Editing a minibinder against a bacterial DUF4242 domain-containing protein

Target: MFVAVEHTIQDPEAFWAKAGEIVPNLPAHVKLHQCFPNKNGTRGICIWEGESVRAIQSYLDGQVGHVSSNEYFEVENKDSIALPSGITSSARSGRTSDDTTGRRAPGASAPPA

Starting binder, 73 residues: MSKKFLKLLVEAYAQISRQIDEAAEAASSSSSSSSSAASALRKQRKLKEIVSKALDEDDEEEAAAQLRELMEM

The predicted pose of the binder on its target:
């Protein structure tokens, strides 16, 4: 199932640094598809995949809940959702990791700065 | 953001991701697909810009209109 997460980020530097640590090391049942940060990195919407909303919420609140306030929304994974399959917490090739690592979550636009 | 906006965002992302995957598959079988891949990647960049602006300006009505326009291209 897919989960949209809306972040309100109290500490952008800490939040995005932590995100950069966790994305390459996600649990096997947790996948990040895309993050959409705002310009200064104080808000974001991320698309996740996991076993349940509670599983995603428990994981993310445990990792970044001390530096952010997060809201979790279940999203239907019907025909309107054509997200890549087979992406796991450790499934990275040089090209694939560019989509989810650093450049999208923390490194690419964190904090421009 | 409303649940309606988040659903539309995921739909736009999914559509663009499908276009990227289709362009990649076509490229492996033919050399004539390079322009469709470039178009899909431009849409993905525009998607990110639309969402970033929506979060900064808190204007989901304008963002939703832009997402719908992007999906129709």
């Amino acid at each position: 199932m897919f989960v949209a997460v809306e972040h309100t980020i109290q500490d952008p530097e800490a939040f995005w640094a932590k995100a950069g640590e966790i994305v390459p090391n996600l649990p096997a049942h947790v996948k990040l598809h895309q993050c959409f940060p705002n310009k200064n990195g104080t808000r974001g919407i991320c698309i996740w995949e996991g076993e349940s909303v509670r599983a995603i919420q428990s994981y993310l609140d445990g990792q970044v809940g001390h530096v952010s306030s997060n809201e979790y929304f279940e999203v239907e994974n019907k025909d309107s959702i054509a997200l890549p399959s087979g992406i796991t917490s450790s499934a990275r090739s040089g090209r694939t990791s560019d989509d989810t690592t650093g450049r999208r979550a923390p490194g690419a636009s964190a904090p421009p700065a | 953001m409303s649940k309606k906006f988040l659903k539309l965002l995921v739909e736009a992302y999914a559509q663009i991701s499908r276009q990227i995957d289709e362009a990649a598959e076509a490229a492996s079988s033919s050399s004539s697909s390079s322009s469709s891949a470039a178009s899909a990647l431009r849409k993905q960049r525009k998607l990110k810009e639309i969402v970033s602006k929506a979060l900064d300006e808190d204007d989901e009505e304008e963002a939703a209109a832009q997402l719908r326009e992007l999906m129709e291209m």

Two binder helices lie across the target's strands and adjoining loops. The first meets target I45, I47, F73 and V75 and reaches I81 to L83, while the second meets target F36, N38, K39 and R43. All structures and binding effects here come from computation, not measurement. Each mutant is built on, and compared with, the best design so far, called the incumbent.

Would a mutant with D to E at position 21, L to Q at 41 and S to A at 52 bind better or worse than the starting design? Neither; it is predicted to be about the same. Binder A52 trades a hydrogen bond to the target's K39 backbone for packing on N38, so that bond appears dispensable here. Binder E21 only grazes the target, and Q41 has no lasting contact. The starting design remains the incumbent.

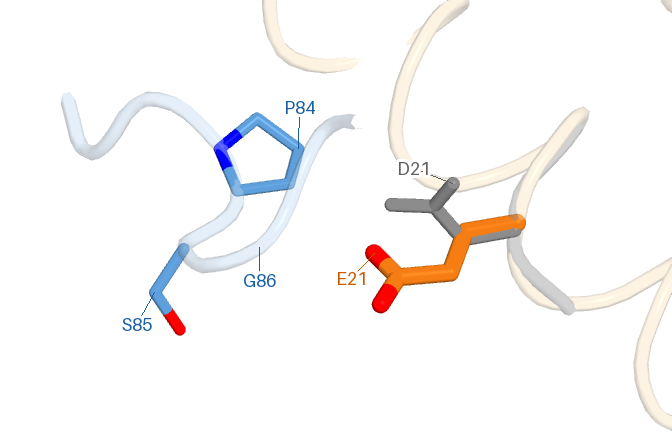
D to E at position 21 near target P84 and G86, with the old binder laid onto the new pose, the old side chain gray, the new one orange and target residues blue. Throughout, dashed lines are the polar contacts of just the one model drawn; the text follows the consensus of the predictions, so the two can differ.

Is binding lower or higher after K to R at position 3, K to L at 7 and L to K at 9? Far lower, by prediction, and no reliable pose emerges. Binder K7 loses the charge that pairs with target E76, and position 9 becomes charged where leucine lay against target F36 and I45. Either could contribute. The edits are dropped.

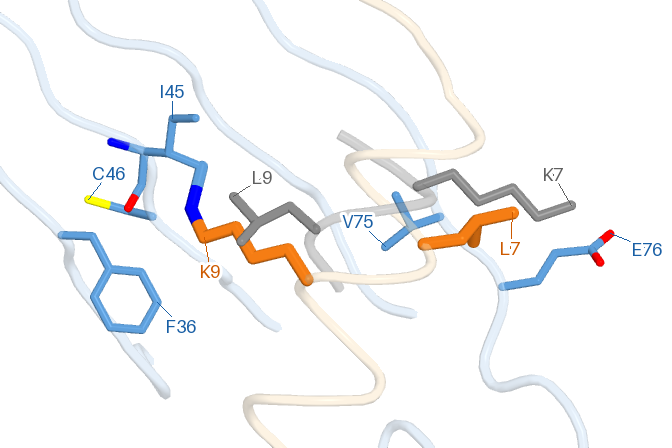
L to K at position 9 and K to L at 7, with target F36, I45 and E76.

Can I order M to R at position 1, V to M at 10 and L to W at 55 without worrying about losing binding? No, predicted binding drops sharply, and the binder's placement is uncertain. In the incumbent, L55 nestles against target N38, R43, G44 and I45, where tryptophan may be too bulky, though the other edits could also matter. None is kept.

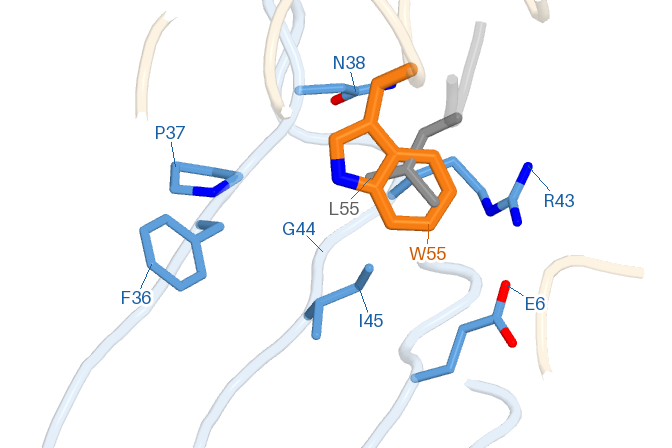
L to W at position 55, with target N38, R43, G44 and I45.

How do V to F at position 10, A to L at 37 and S to R at 39 change affinity? They probably raise it, as modelled. Binder F10 keeps valine's contacts with target I47 and V75 and extends to F2, E76 and N77, suggesting that the ring fills space valine leaves empty. Binder positions 37 and 39 stay clear of the target, making F10 the likeliest cause, though it is not tested alone. This mutant becomes the incumbent.

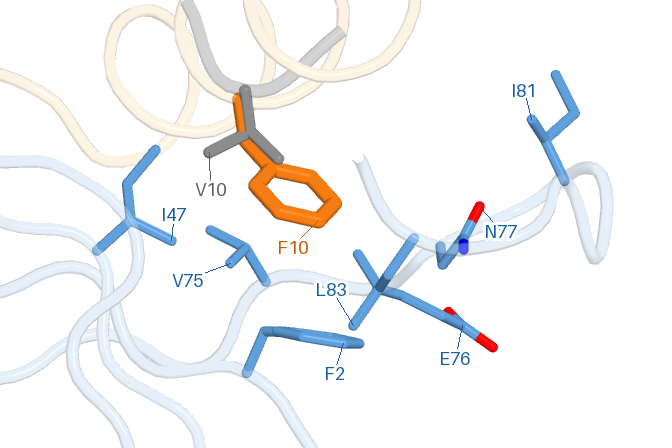
V to F at position 10, with target F2, I47, V75, E76 and N77.

Is a mutant with M to P at position 1 and D to Y at 56 likely to gain or lose affinity? It is predicted to lose a great deal, and has no dependable pose. Proline constrains the backbone where binder M1 hydrogen-bonds to target E6. Tyrosine may not fit where binder D56 bonds to target N38 and the K39 backbone. Both edits are discarded.

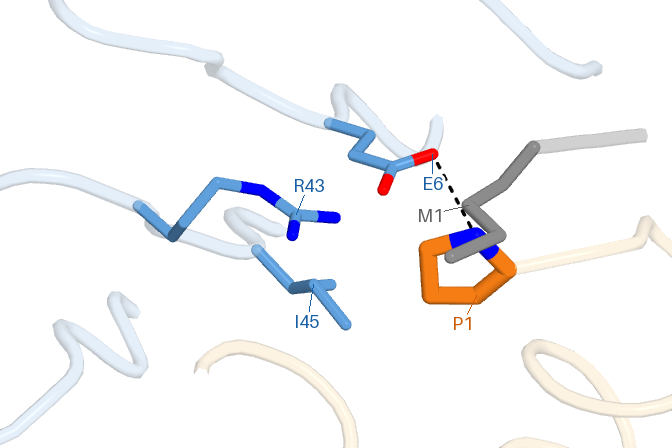
M to P at position 1, with target E6, R43 and I45.

Would Y to A at position 13, Q to F at 15 and S to A at 52 give better or worse binding than the incumbent? Worse, in the prediction, and the pose moves. Binder Y13 hydrogen-bonds to the target's H33 backbone and lies against H33, Q34, F36, I47 and P84. Alanine manages only F36 packing and a backbone bond to Q34. Since binder F15 is peripheral and A52 was tolerated earlier, the missing tyrosine is the main suspect. The incumbent stays.

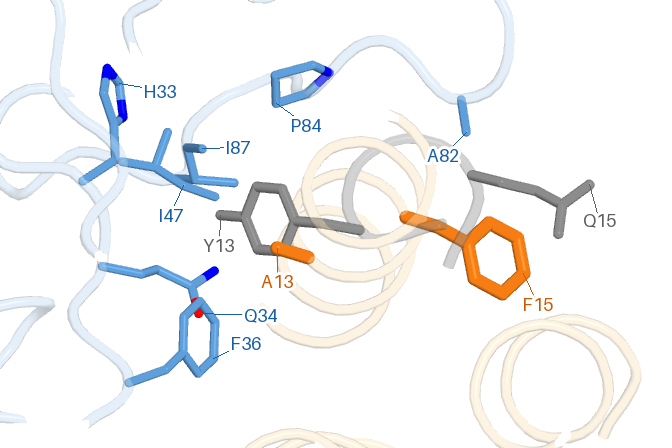
Y to A at position 13 and Q to F at 15, with target H33, Q34, F36 and A82.

Is binding lower or higher after S to M at position 17, V to I at 51 and D to W at 56? It is computed to be much lower, with no trustworthy pose. All three edits enlarge interface residues: binder S17 against target P84, V51 against F36 and D56 beside N38. Crowding is plausible, and an aromatic at 56 again accompanies a large loss. Nothing carries forward.

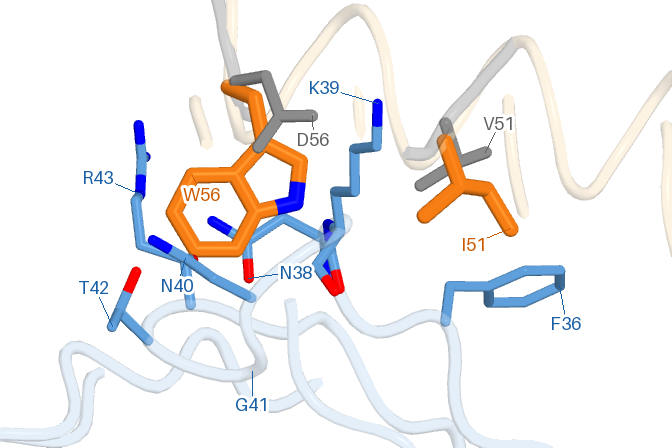
D to W at position 56 and V to I at 51 near target F36, N38 and K39, with the mutant laid onto the earlier design's pose.

Can I order K to Q at position 7 and D to E at 21 without risking binding? Yes, predicted binding improves. In this incumbent, binder K7 merely brushes target V75. Glutamine rests on target V75 and K78 and hydrogen-bonds to the E76 backbone, and a neutral amide may suit the neighboring lysine better than another positive charge. Binder E21 remains marginal, so Q7 seems the stronger explanation. Both edits enter the incumbent.

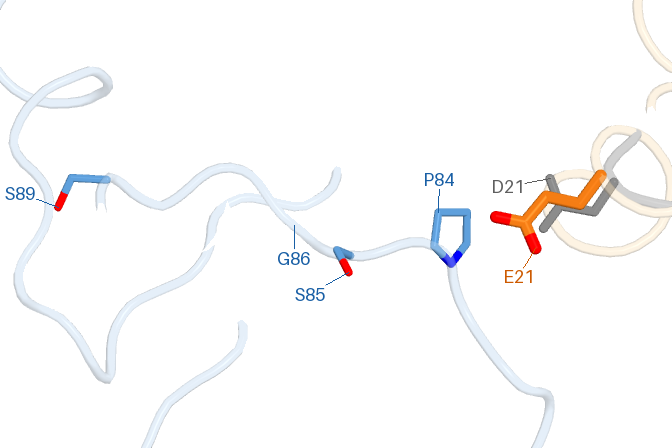
D to E at position 21, with target P84, S85, G86 and S89.

How do F to V at position 10, Y to E at 13 and E to S at 21 change affinity? The prediction is that they lower it. Binder V10 no longer reaches target F2, E76 or L83. Binder E13 hydrogen-bonds to target Q34 but gives up H33 and F36, and S21 loses a faint contact. Contacts with target K78 and I81 also disappear. Removing both rings probably leaves the hydrophobic surface poorly covered. The incumbent stands.

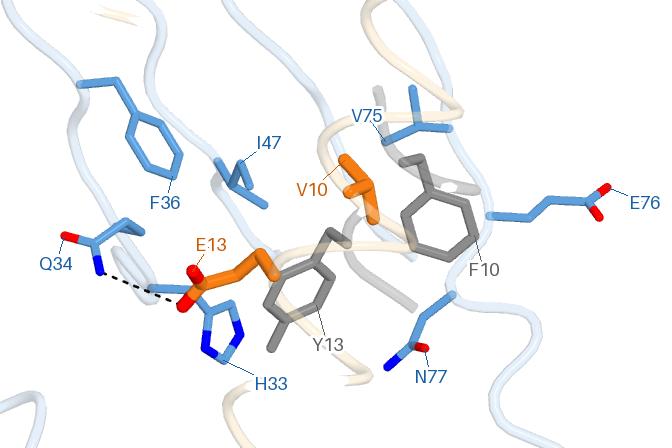
F to V at position 10 and Y to E at 13, with target H33, Q34, F36, I47 and V75.

Is a mutant with L to M at position 6 and K to E at 48 likely to gain or lose affinity? Likely neither; modelled affinity holds. Binder M6 keeps target A4, I45 and F73 and adds E6. Binder E48 still lies on target F36 and bonds to Q34, while binder Y13 loses its hydrogen bond to target H33. Gains and losses may cancel, and the edits are not adopted.

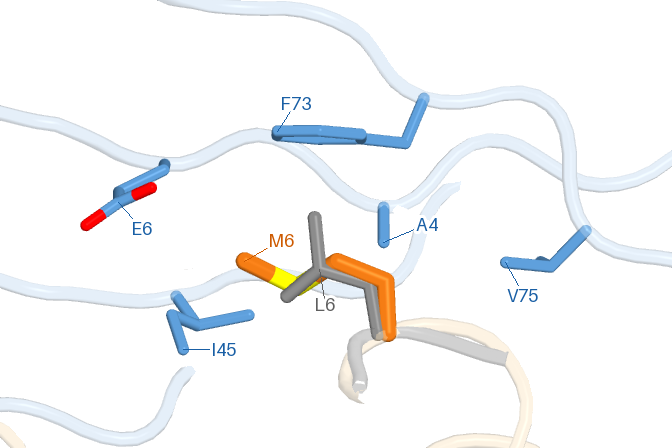
L to M at position 6, with target A4, E6, I45 and F73.

Would L to E at position 9, E to D at 21 and S to A at 52 give better or worse binding? Worse, as computed. Binder E9 hydrogen-bonds to target Q34 but abandons leucine's packing on F36 and I45. D21 and A52 have both appeared without evident harm, which points to position 9, where a charge is probably a poor match for a greasy patch. The incumbent is unchanged.

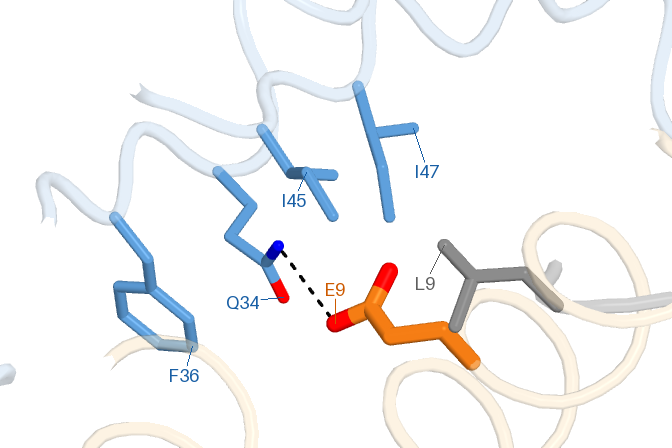
L to E at position 9, with target Q34, F36 and I45.

Is binding lower or higher after F to T at position 10, A to Y at 14 and S to Y at 52? Predicted binding is far lower, and the binder shifts. Its T10 retains only target I47 and V75. Binder Y14 reaches target F2 but loses I81, and Y52 gives up the bond to the target's K39 backbone. The new rings may push the helices out of place while threonine underfills its site. The mutant is set aside.

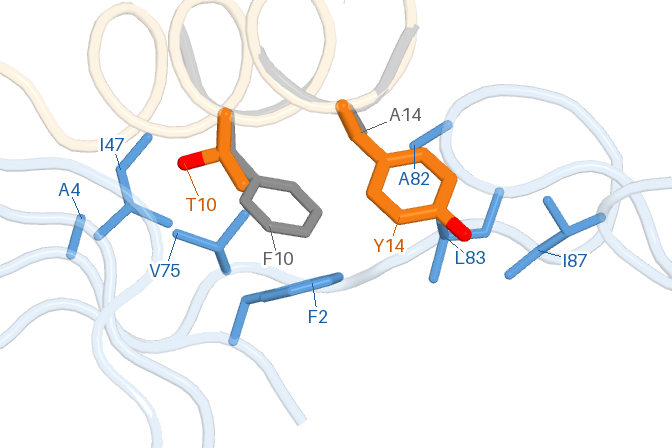
F to T at position 10 and A to Y at 14 near target F2, I47, V75 and L83, with the old binder laid onto the new pose.

Can I order M to S at position 1, L to M at 6 and Q to F at 15 without fear of losing binding? Yes, binding is expected to improve. Binder M6 again adds target E6 to its packing, but S1 loses the backbone bond to E6, and F15 only skims target I81. The earlier M6 mutant showed no gain, so the contacts offer no clear explanation. All three edits join the incumbent.

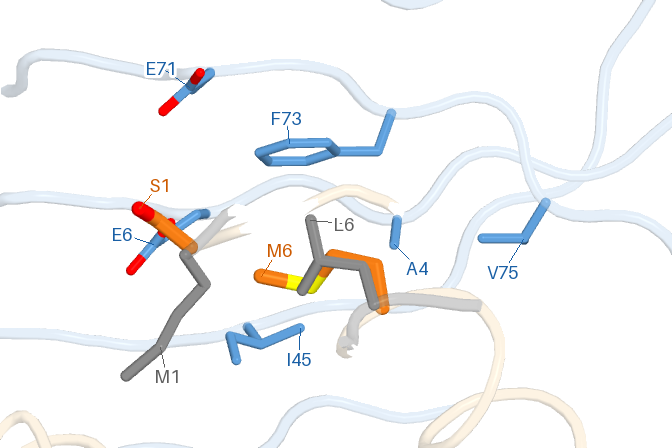
L to M at position 6 and M to S at 1, with target A4, E6, I45, E71 and F73.

How do K to Q at position 3 and S to G at 33 change affinity? They are predicted to leave it about the same. Binder Q3 settles on target F73 and hydrogen-bonds to the E74 backbone, both of which lysine only grazed. Binder G33 sits in a loop off the interface. Extra contacts at this edge bring no evident benefit, and neither edit is kept.

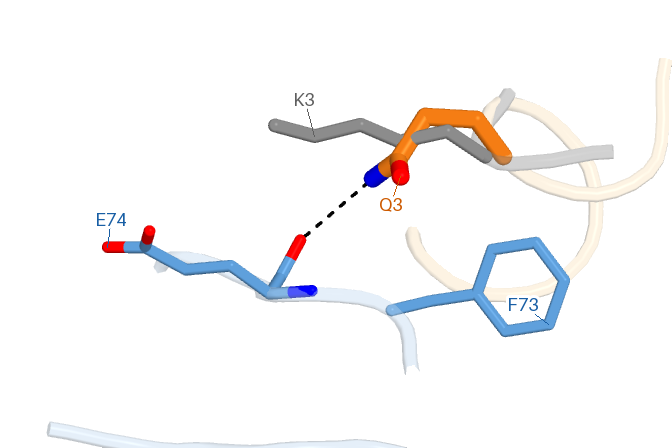
K to Q at position 3, with target F73 and E74.

Is a mutant with S to G at position 52, L to I at 55 and D to E at 58 likely to gain or lose affinity? Likely to lose, by the modelling. Binder I55 keeps leucine's contacts and E58 keeps the salt bridge to target R43. Binder G52 loses the bond to target K39, but so did the tolerated alanine. Contacts alone do not explain the decline, though glycine may loosen the helix. The incumbent remains.

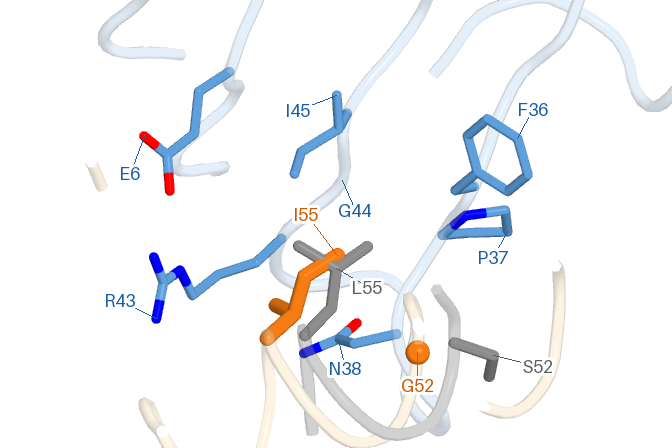
L to I at position 55 and S to G at 52, with target N38, R43, G44 and I45.

Would E to Q at position 11, S to L at 52 and D to G at 58 give better or worse binding? The computed answer is worse. Binder Q11 stays on the fringe near target K78, and L52 swaps the bond to target K39 for packing on N38. Binder G58 forfeits the salt bridge to target R43, a plausible but unisolated cause. These edits are left behind.

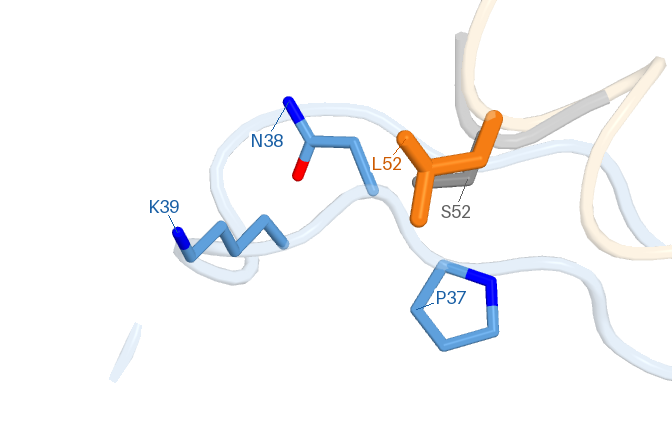
S to L at position 52, with target P37, N38 and K39.

Is binding lower or higher after F to L at position 5, R to I at 18 and K to A at 48? Lower, as predicted. Binder I18 still rests on target I81, but L5 loses a light touch on target I45 and A48 scarcely reaches F36. Lysine's long hydrocarbon stem may help cover that ring, as the tolerated glutamate also could. The incumbent is retained.

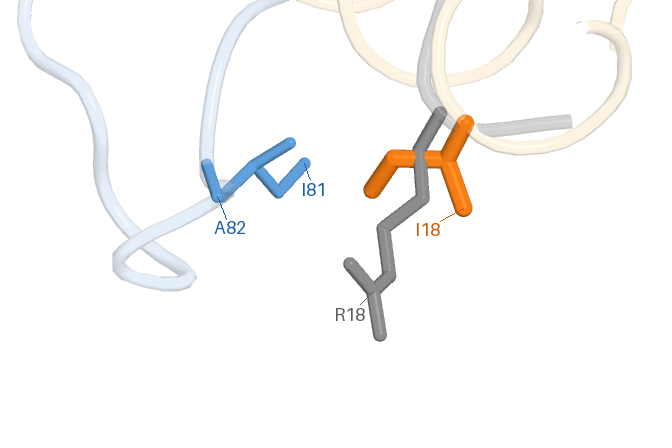
R to I at position 18, with target I81 and A82.

The best design overall carries M to S at position 1, L to M at 6, K to Q at 7, V to F at 10, Q to F at 15, D to E at 21, A to L at 37 and S to R at 39. It is predicted to bind far better than the start, with a confidently modelled interface.

Final binder: SSKKFMQLLFEAYAFISRQIEEAAEAASSSSSSSSSLARALRKQRKLKEIVSKALDEDDEEEAAAQLRELMEM

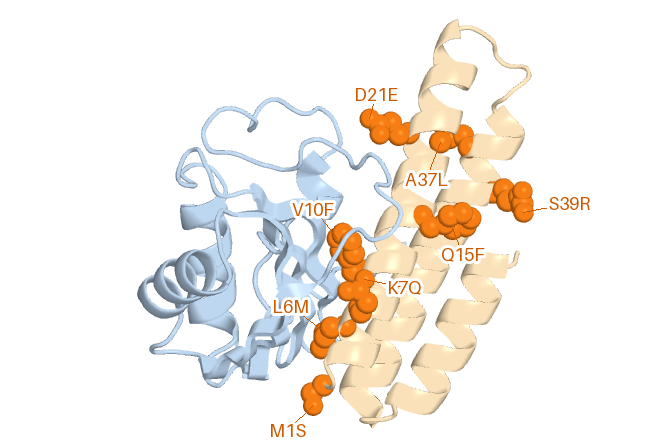
The final complex, with the target pale blue, the binder pale orange and side chains that differ from the start as orange spheres.

The predictions favor a hydrophobic core on the binder's first helix: methionine or leucine at 6 against target A4, I45 and F73, leucine at 9 against F36 and I45, phenylalanine at 10 between F2, I47 and V75, and tyrosine at 13 beside H33, Q34 and F36. Glutamine at 7 suits the target's E76 backbone, and alanine at 14 fits against I81 and L83.

On the second helix, they favor binder L47, V51 and a long side chain at 48 covering target F36, serine or alanine at 52, and leucine at 55. Aspartates at 56 and 58 supply polar partners for target N38 and R43.

They disfavor charge at binder position 9, loss of the rings at 10 and 13, glycine at 52 or 58, and large aromatics at 14, 52, 55 or 56. Because every mutant combines edits, each of these preferences is an inference.